The target is a DUF306 domain-containing protein from Bacteroidota, and the binder is a small helical protein of 66 residues.

Target sequence: MKKGYSQFIYLFVLLFGISIAHCKKAKEQIEKNYVISVMTSGHWVVQQFTEATIDETTEFTPYEFQFTADGKVYGIEGVNQTPGTWVGDASALTIQTDFPAANDTLTKLNDTWKIIDSSPTMVKAKPTNSSRDAYLMLVKK

Starting binder sequence: EPRLTKEEYRRALRELRERAPSLTRKEMRKAIRGINRRHPDDPELLEELRSFTEEWQAAWRARAAQ

A model of the two together, with the target as the first chain:
């Protein structure tokens, strides 16, 4: 007497489905916490910034950037701080920044940036789905 | 926005080179970005824009140092 493989397949799929869902939710929370931890630790500097064929990296030389867990980012120039906001999305691999009413240099960072390469001390990014041809590389000081 | 033909692209770059001494940095940045957005996906033409941009940035830095 042979048992139907269909019963084992349904049980197998059900168990894997539950496990996959739990692992995915835990992974997403771990990734969110990691992104927040990495970005909010220390100060970041712009190592490269280009717009079209224009290299604008030296405009950012005076600035360090501090991200905080409450969704704020600060462009720090000596004793001066310019406040902005940021949102990280680990699922989309994006960092959105917005420096409202800031100078021409800081407002170049106002976009949603798709992370194309990263480490605990480095982020390379380009604007998401934008007609904007730009490149940003941040490194941790 | 439609891509430029090769002839239109080179004409736009020639005209921009002629106007460059009278344009501000903001105006030049906008013009270069405009041409870049419309280039015809030709590596030779992109390199022509990159070379122009490097010349312009070098000239700009030299003026700023005076």
């Amino acid at each position: 007497m042979k048992k139907g493989y269909s019963q084992f397949i349904y049980l197998f799929v059900l168990l894997f489905g539950i496990s996959i869902a739990h692992c995915k939710k835990a992974k997403e929370q771990i990734e969110k916490n990691y992104v927040i931890s990495v970005m909010t630790s220390g100060h970041w500097v712009v190592q490269q910034f280009t717009e079209a064929t224009i290299d604008e990296t030296t405009e950012f030389t005076p600035y360090e950037f501090q991200f905080t867990a409450d969704g704020k980012v600060y462009g720090i120039e000596g004793v001066n701080q310019t406040p902005g906001t940021w949102v990280g999305d680990a699922s989309a691999l994006t960092i959105q920044t917005d420096f409202p009413a800031a100078n021409d240099t800081l407002t170049k960072l106002n976009d949603t940036w798709k992370i194309i390469d990263s480490s605990p001390t480095m982020v390379k990014a380009k604007p998401t789905n934008s007609s904007r041809d730009a490149y940003l590389m941040l490194v941790k000081k | 926005e439609p891509r430029l033909t090769k002839e239109e692209y080179r004409r736009a770059l020639r005209e921009l080179r002629e106007r460059a001494p009278s344009l501000t940095r903001k105006e030049m940045r906008k013009a270069i970005r405009g041409i870049n957005r419309r280039h015809p996906d030709d590596p030779e033409l992109l390199e022509e824009l990159r070379s122009f941009t490097e010349e312009w940035q070098a000239a700009w830095r030299a003026r700023a140092a005076q």

The structures and binding outcomes here are computed, not measured, so real experiments could turn out differently.

The first trial puts R29L into the starting design, which is the best design so far by default. If R29L is tested, it should come out far behind the best design so far, the model predicts. Arg29 sits in the binder's second helix, where it forms salt bridges with the target's Glu51 and Glu56 and lies against Ile54, Glu56 and Lys108. With leucine there, the model no longer settles on a clear way for the two proteins to dock. The likely reason is charge: leucine can touch Ile54 but cannot pair with the glutamates. The starting design stays in place.

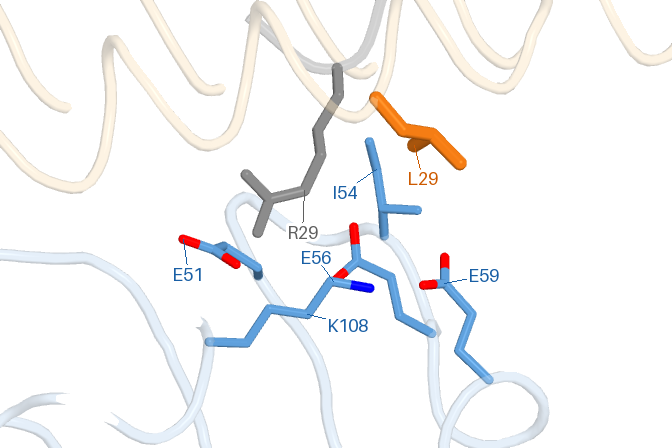
Close-up of R29L, with the old side chain in gray, the new one in orange and target residues Glu51, Ile54, Glu56, Glu59 and Lys108 in blue. The close-ups each come from a single predicted structure, whose polar contacts are dashed; only those that persist from model to model count as bonds in the text.

Trial 2 makes the mutation R25M, one helical turn before Arg29. Of the two, the best design so far and the R25M variant, the better predicted binder of the target is the best design so far, by a wide margin. Arg25 makes a salt bridge with the target's Glu59. Methionine is also long and flexible but has no charge, so that pairing is gone, and the predicted complex loses its definition. The mutation is dropped.

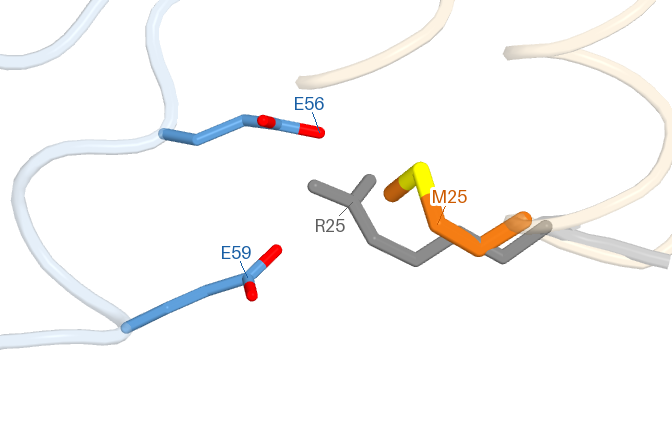
Close-up of R25M, the variant laid onto the earlier design's pose, with target residues Glu56 and Glu59.

Trial 3 moves to the third helix with T53A. T53A renders the binder far less potent at binding the target, by prediction. The binder's Thr53 meets a target residue that happens to share its name and number: it hydrogen-bonds to the target's Thr53, and it also touches the target's Ile54. Alanine has no hydroxyl and is smaller, so it cannot make that hydrogen bond and offers less surface. No dependable arrangement of the complex emerges, and threonine stays.

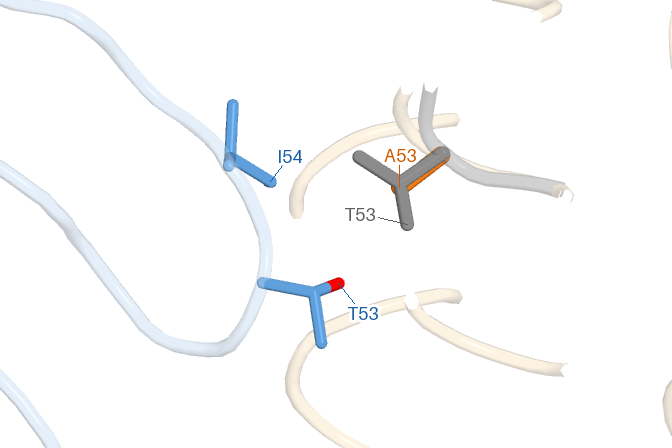
Close-up of T53A, the variant laid onto the earlier design's pose, with target residues Thr53 and Ile54.

Trial 4 returns to position 25 with R25A. The R25A variant looks like a far worse binder than the best design so far, in the model's estimate. The salt bridge from Arg25 to the target's Glu59 is lost again, and again the docking becomes uncertain. Alanine, like methionine, brings no polar group to this acidic spot, which probably accounts for the result. Arg25 is kept.

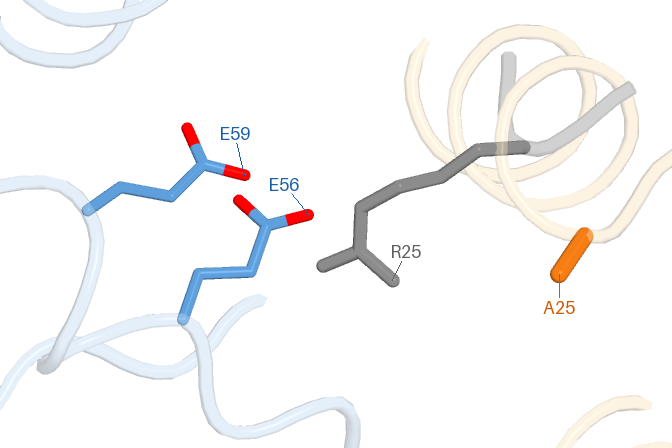
Close-up of R25A, with target residues Glu56 and Glu59.

Trial 5 tests R29K, a swap that keeps the positive charge. The binder with R29K is predicted to underperform the best design so far, and by a lot. Here the model still shows contacts: Lys29 rests against the target's Ile54 and forms salt bridges with Glu56 and Glu59. The pairing with Glu51 is gone, however, and neighbors suffer too, as the binder's Lys26 loses its salt bridge with Asp104 and Arg33 loses its own with Glu51. Charge alone does not seem to be enough; arginine's larger, flatter head group may be what spans the two glutamates. The mutation is not carried forward.

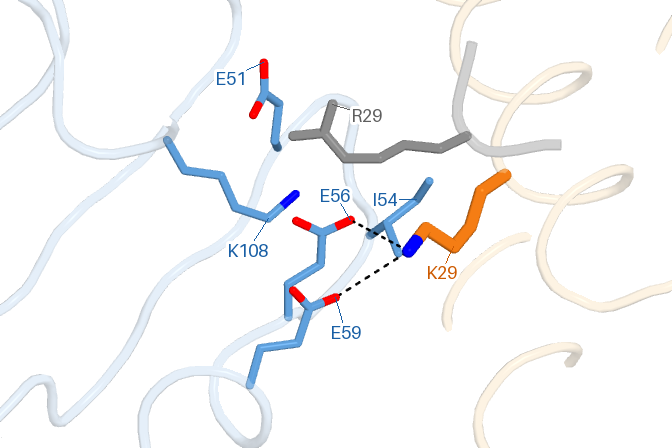
Close-up of R29K, with target residues Glu51, Ile54, Glu56, Glu59 and Lys108.

Trial 6 goes to the other extreme of size at position 53 with T53W. If T53W is tested, it should come out far behind the best design so far, according to the prediction. The binder's Thr53 gives up its hydrogen bond to the target's Thr53, and no trustworthy pose replaces the old one. Tryptophan is much bulkier, so it probably does not fit in the space that threonine fills. Threonine remains.

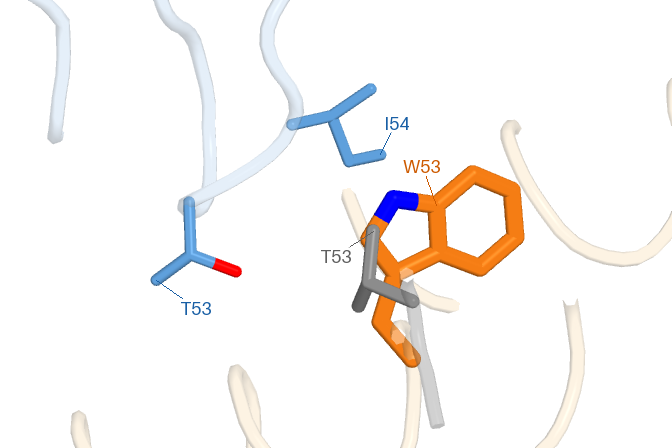
Close-up of T53W, with target residues Thr53 and Ile54.

Trial 7 makes R50K, also in the third helix. Of the two, the best design so far and the R50K variant, the better predicted binder of the target is the variant. Arg50 lies against the target's Thr53, and Lys50 does the same, so the contacts do not explain the gain. What can be said is that a positive charge is retained at this position and that arginine is not essential there. R50K is carried forward, and the best design so far now has Lys50.

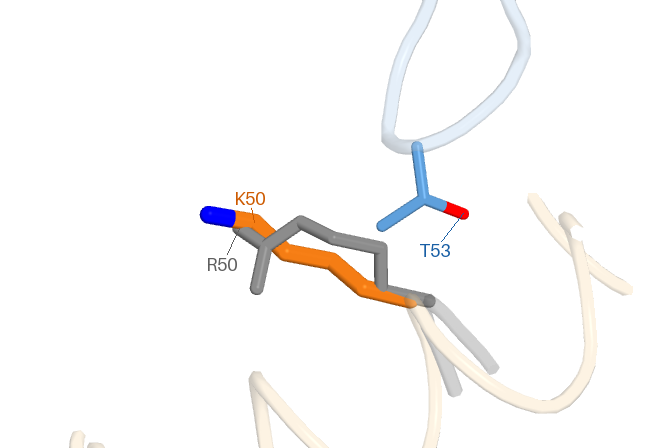
Close-up of R50K, with target residue Thr53.

Trial 8 repeats R29K, this time alongside Lys50. R29K renders the binder far less potent at binding the target, the model predicts, just as it did before. Lys29 keeps its contact with the target's Ile54 and a salt bridge with Glu56, but not the one with Glu51. Around it, the binder's Arg25 loses its salt bridge with Glu59 and Lys26 loses its own with Asp104. The same inference holds: lysine carries the charge but seems a poor stand-in for arginine's broader head group. Arg29 stays.

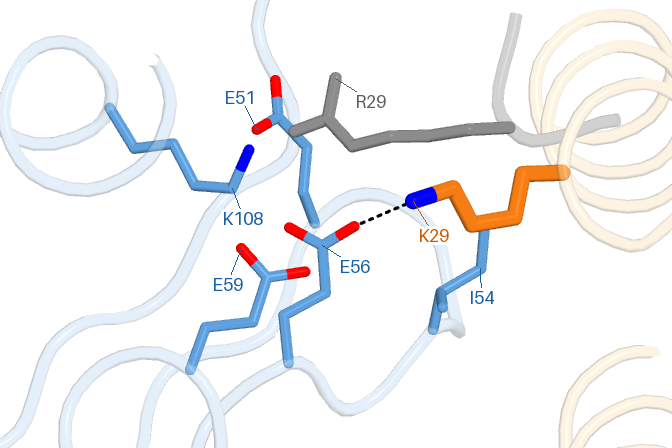
Close-up of R29K in the design with Lys50, with target residues Glu51, Ile54, Glu56, Glu59 and Lys108.

Trial 9 tries L49T, next to the newly placed lysine. The L49T variant looks like a far worse binder than the best design so far, on the model's reckoning. Leu49 is a greasy side chain resting against the target's Thr53. Threonine is smaller and more polar, so it probably covers that surface less well, and the model cannot place the binder with any assurance. Leucine is retained.

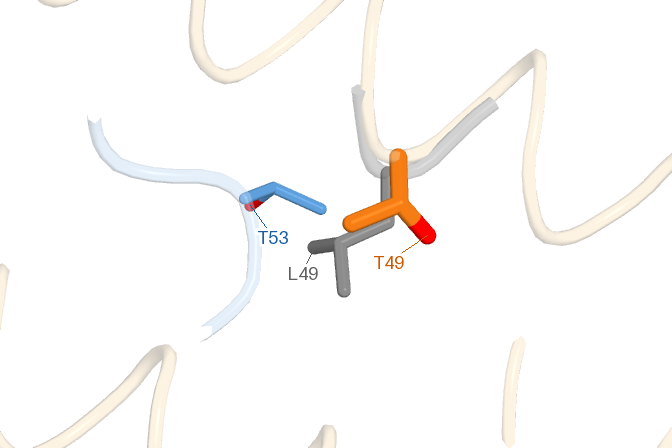
Close-up of L49T, the variant laid onto the earlier design's pose, with target residue Thr53.

Trial 10 makes K50L. The binder with K50L is predicted to underperform the best design so far by a large margin. Lys50 touches the target's Thr53, a contact leucine might have been expected to keep, yet the predicted docking falls apart. The loss of charge may matter, since arginine and lysine both serve better here, but no charged partner on the target is seen, so the cause stays open. Lys50 remains.

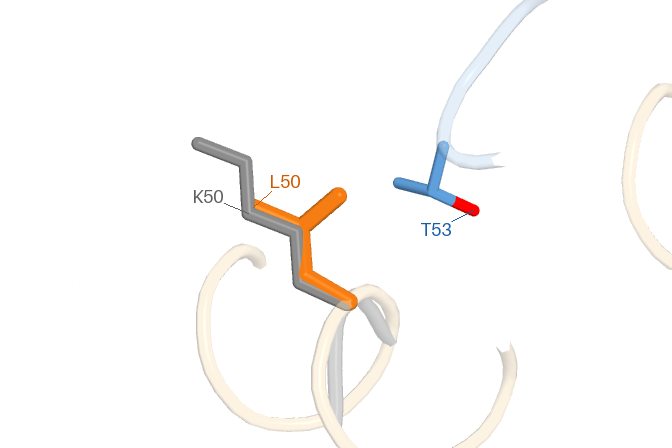
Close-up of K50L, the variant laid onto the earlier design's pose, with target residue Thr53.

Trial 11 tests R25Y. If R25Y is tested, it should come out ahead of the best design so far, by the model's prediction. The salt bridge from Arg25 to the target's Glu59 disappears, and Tyr25 hydrogen-bonds to the neighboring Glu56 instead. Tyrosine thus still offers a polar group to the acidic patch, something methionine and alanine could not do, which may be why it succeeds without a charge. R25Y is carried forward, so the best design so far has both Tyr25 and Lys50.

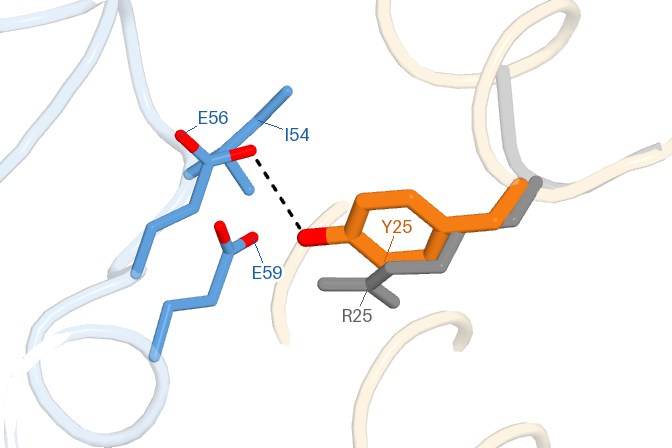
Close-up of R25Y, with target residues Ile54, Glu56 and Glu59.

Trial 12 goes back to position 29 with R29V. Of the two, the best design so far and the R29V variant, the better predicted binder of the target is the best design so far, and the gap is large. Val29 still touches the target's Ile54, but the salt bridges with Glu51 and Glu56 are gone. A greasy contact alone apparently cannot make up for the lost charge pairing. Arg29 stays.

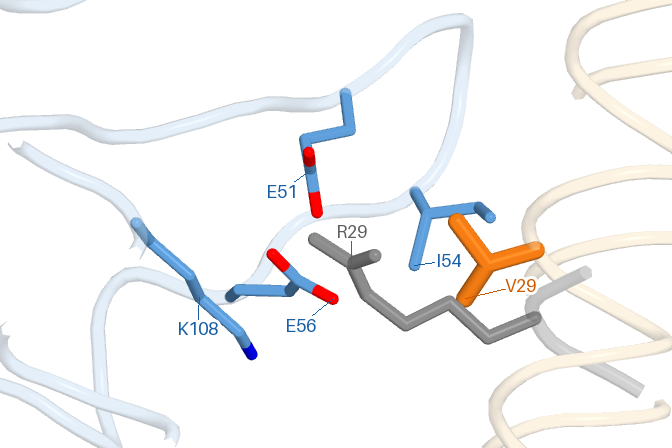
Close-up of R29V, with target residues Glu51, Ile54, Glu56 and Lys108.

Trial 13 places an aromatic residue at the same position with R29Y. R29Y renders the binder far less potent at binding the target, in the prediction. Tyrosine can hydrogen-bond, but it has no positive charge to set against Glu51 and Glu56, and the model finds no convincing pose. What helps at position 25 does not carry over one turn along the helix. The mutation is dropped.

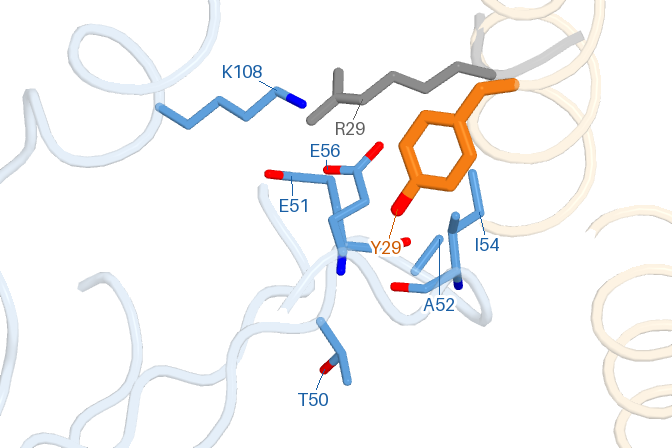
Close-up of R29Y, the variant laid onto the earlier design's pose, with target residues Thr50, Glu51, Ala52, Ile54, Glu56 and Lys108.

Trial 14 repeats R29L, now with Tyr25 and Lys50 present. The R29L variant looks like a far worse binder than the best design so far, the model suggests. As in the starting design, leucine cannot form the salt bridges with the target's Glu51 and Glu56, and the docking is again ill-defined. The two mutations gained since then do not rescue it. Arg29 is kept.

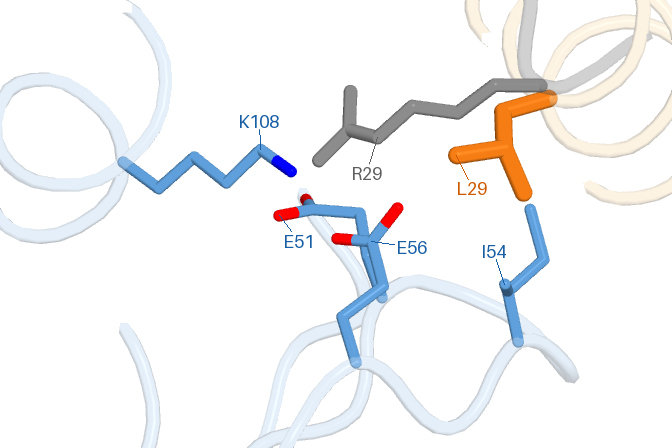
Close-up of R29L in the design with Tyr25 and Lys50, the variant laid onto the earlier design's pose, with target residues Glu51, Ile54, Glu56 and Lys108.

Trial 15 changes the third helix with Q57M. The binder with Q57M is predicted to underperform the best design so far, again by a wide margin. Gln57 lies against the target's Ile54, and its side chain hydrogen-bonds to the backbone of Asp55. Methionine is similar in length but cannot make that hydrogen bond, which plausibly explains why the pose is lost. Glutamine stays.

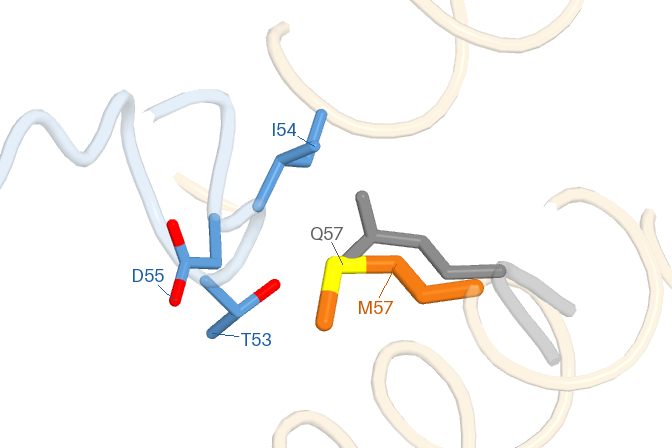
Close-up of Q57M, the variant laid onto the earlier design's pose, with target residues Thr53, Ile54 and Asp55.

Trial 16 makes I32F in the second helix. If I32F is tested, it should come out far behind the best design so far, the prediction says. Ile32 rests against the target's Ile54. Phenylalanine is also greasy, but it is larger and flat, so it probably fits poorly where isoleucine sits, and no reliable docking results. Isoleucine remains.

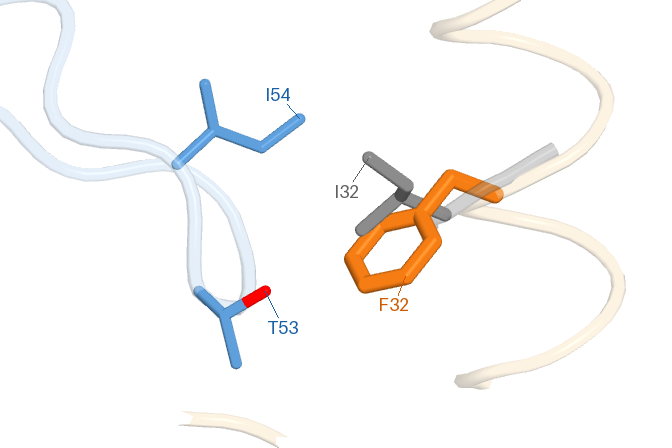
Close-up of I32F, the variant laid onto the earlier design's pose, with target residues Thr53 and Ile54.

Trial 17 tests Q57K. Of the two, the best design so far and the Q57K variant, the better predicted binder of the target is the best design so far, by a long way. Gln57's contact with the target's Ile54 and its hydrogen bond to the backbone of Asp55 are no longer seen in any clear pose. Lysine can hydrogen-bond as well, and its charge might even seem suited to an acidic neighborhood, so the contacts do not fully explain the failure. Glutamine is kept.

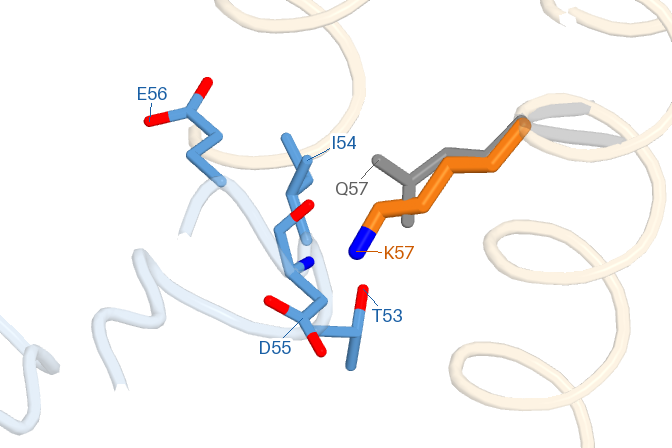
Close-up of Q57K, the variant laid onto the earlier design's pose, with target residues Thr53, Ile54, Asp55 and Glu56.

The overall best is therefore the starting design with R50K and R25Y, predicted to be a far better binder than the start.

Final binder sequence: EPRLTKEEYRRALRELRERAPSLTYKEMRKAIRGINRRHPDDPELLEELKSFTEEWQAAWRARAAQ

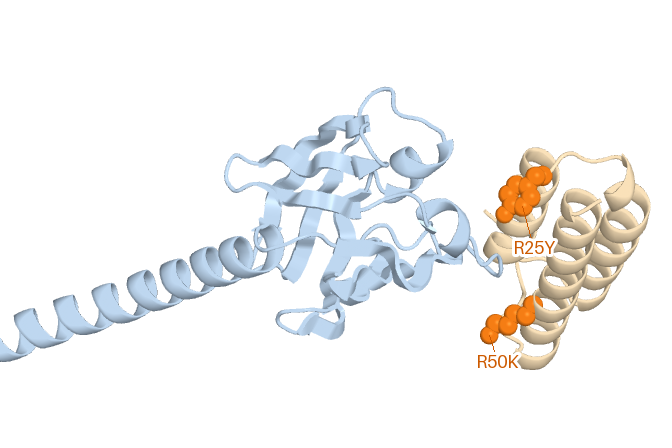
The whole final complex, with the target in pale blue, the binder in pale orange and the side chains that differ from the start as orange spheres.

The predictions favor a binder that answers this target's acidic loop and strand with well-placed polar and positive groups, and covers Thr53 and Ile54 with side chains of the right size. Position 29 is the clearest case: it wants arginine, facing Glu51 and Glu56, and lysine, leucine, valine and tyrosine all fall far short. Position 25 wants a side chain that can bond to Glu56 or Glu59; arginine works, tyrosine works better, and methionine and alanine are best avoided. Position 50 favors lysine over arginine and does not tolerate leucine, for reasons the contacts leave unclear.

Over Thr53 and Ile54, the predictions favor leucine at 49 rather than threonine, isoleucine at 32 rather than phenylalanine, and threonine at 53 rather than something smaller or much larger. Position 57 favors glutamine, with neither methionine nor lysine able to replace it. Lys26, Arg33, Asn36 and Trp56 also touch the target in the final model, through Asp104, Glu51, Ala52 with Asp133, and Ile54 respectively. None of them was varied, so keeping them is a sensible default, not a tested lesson.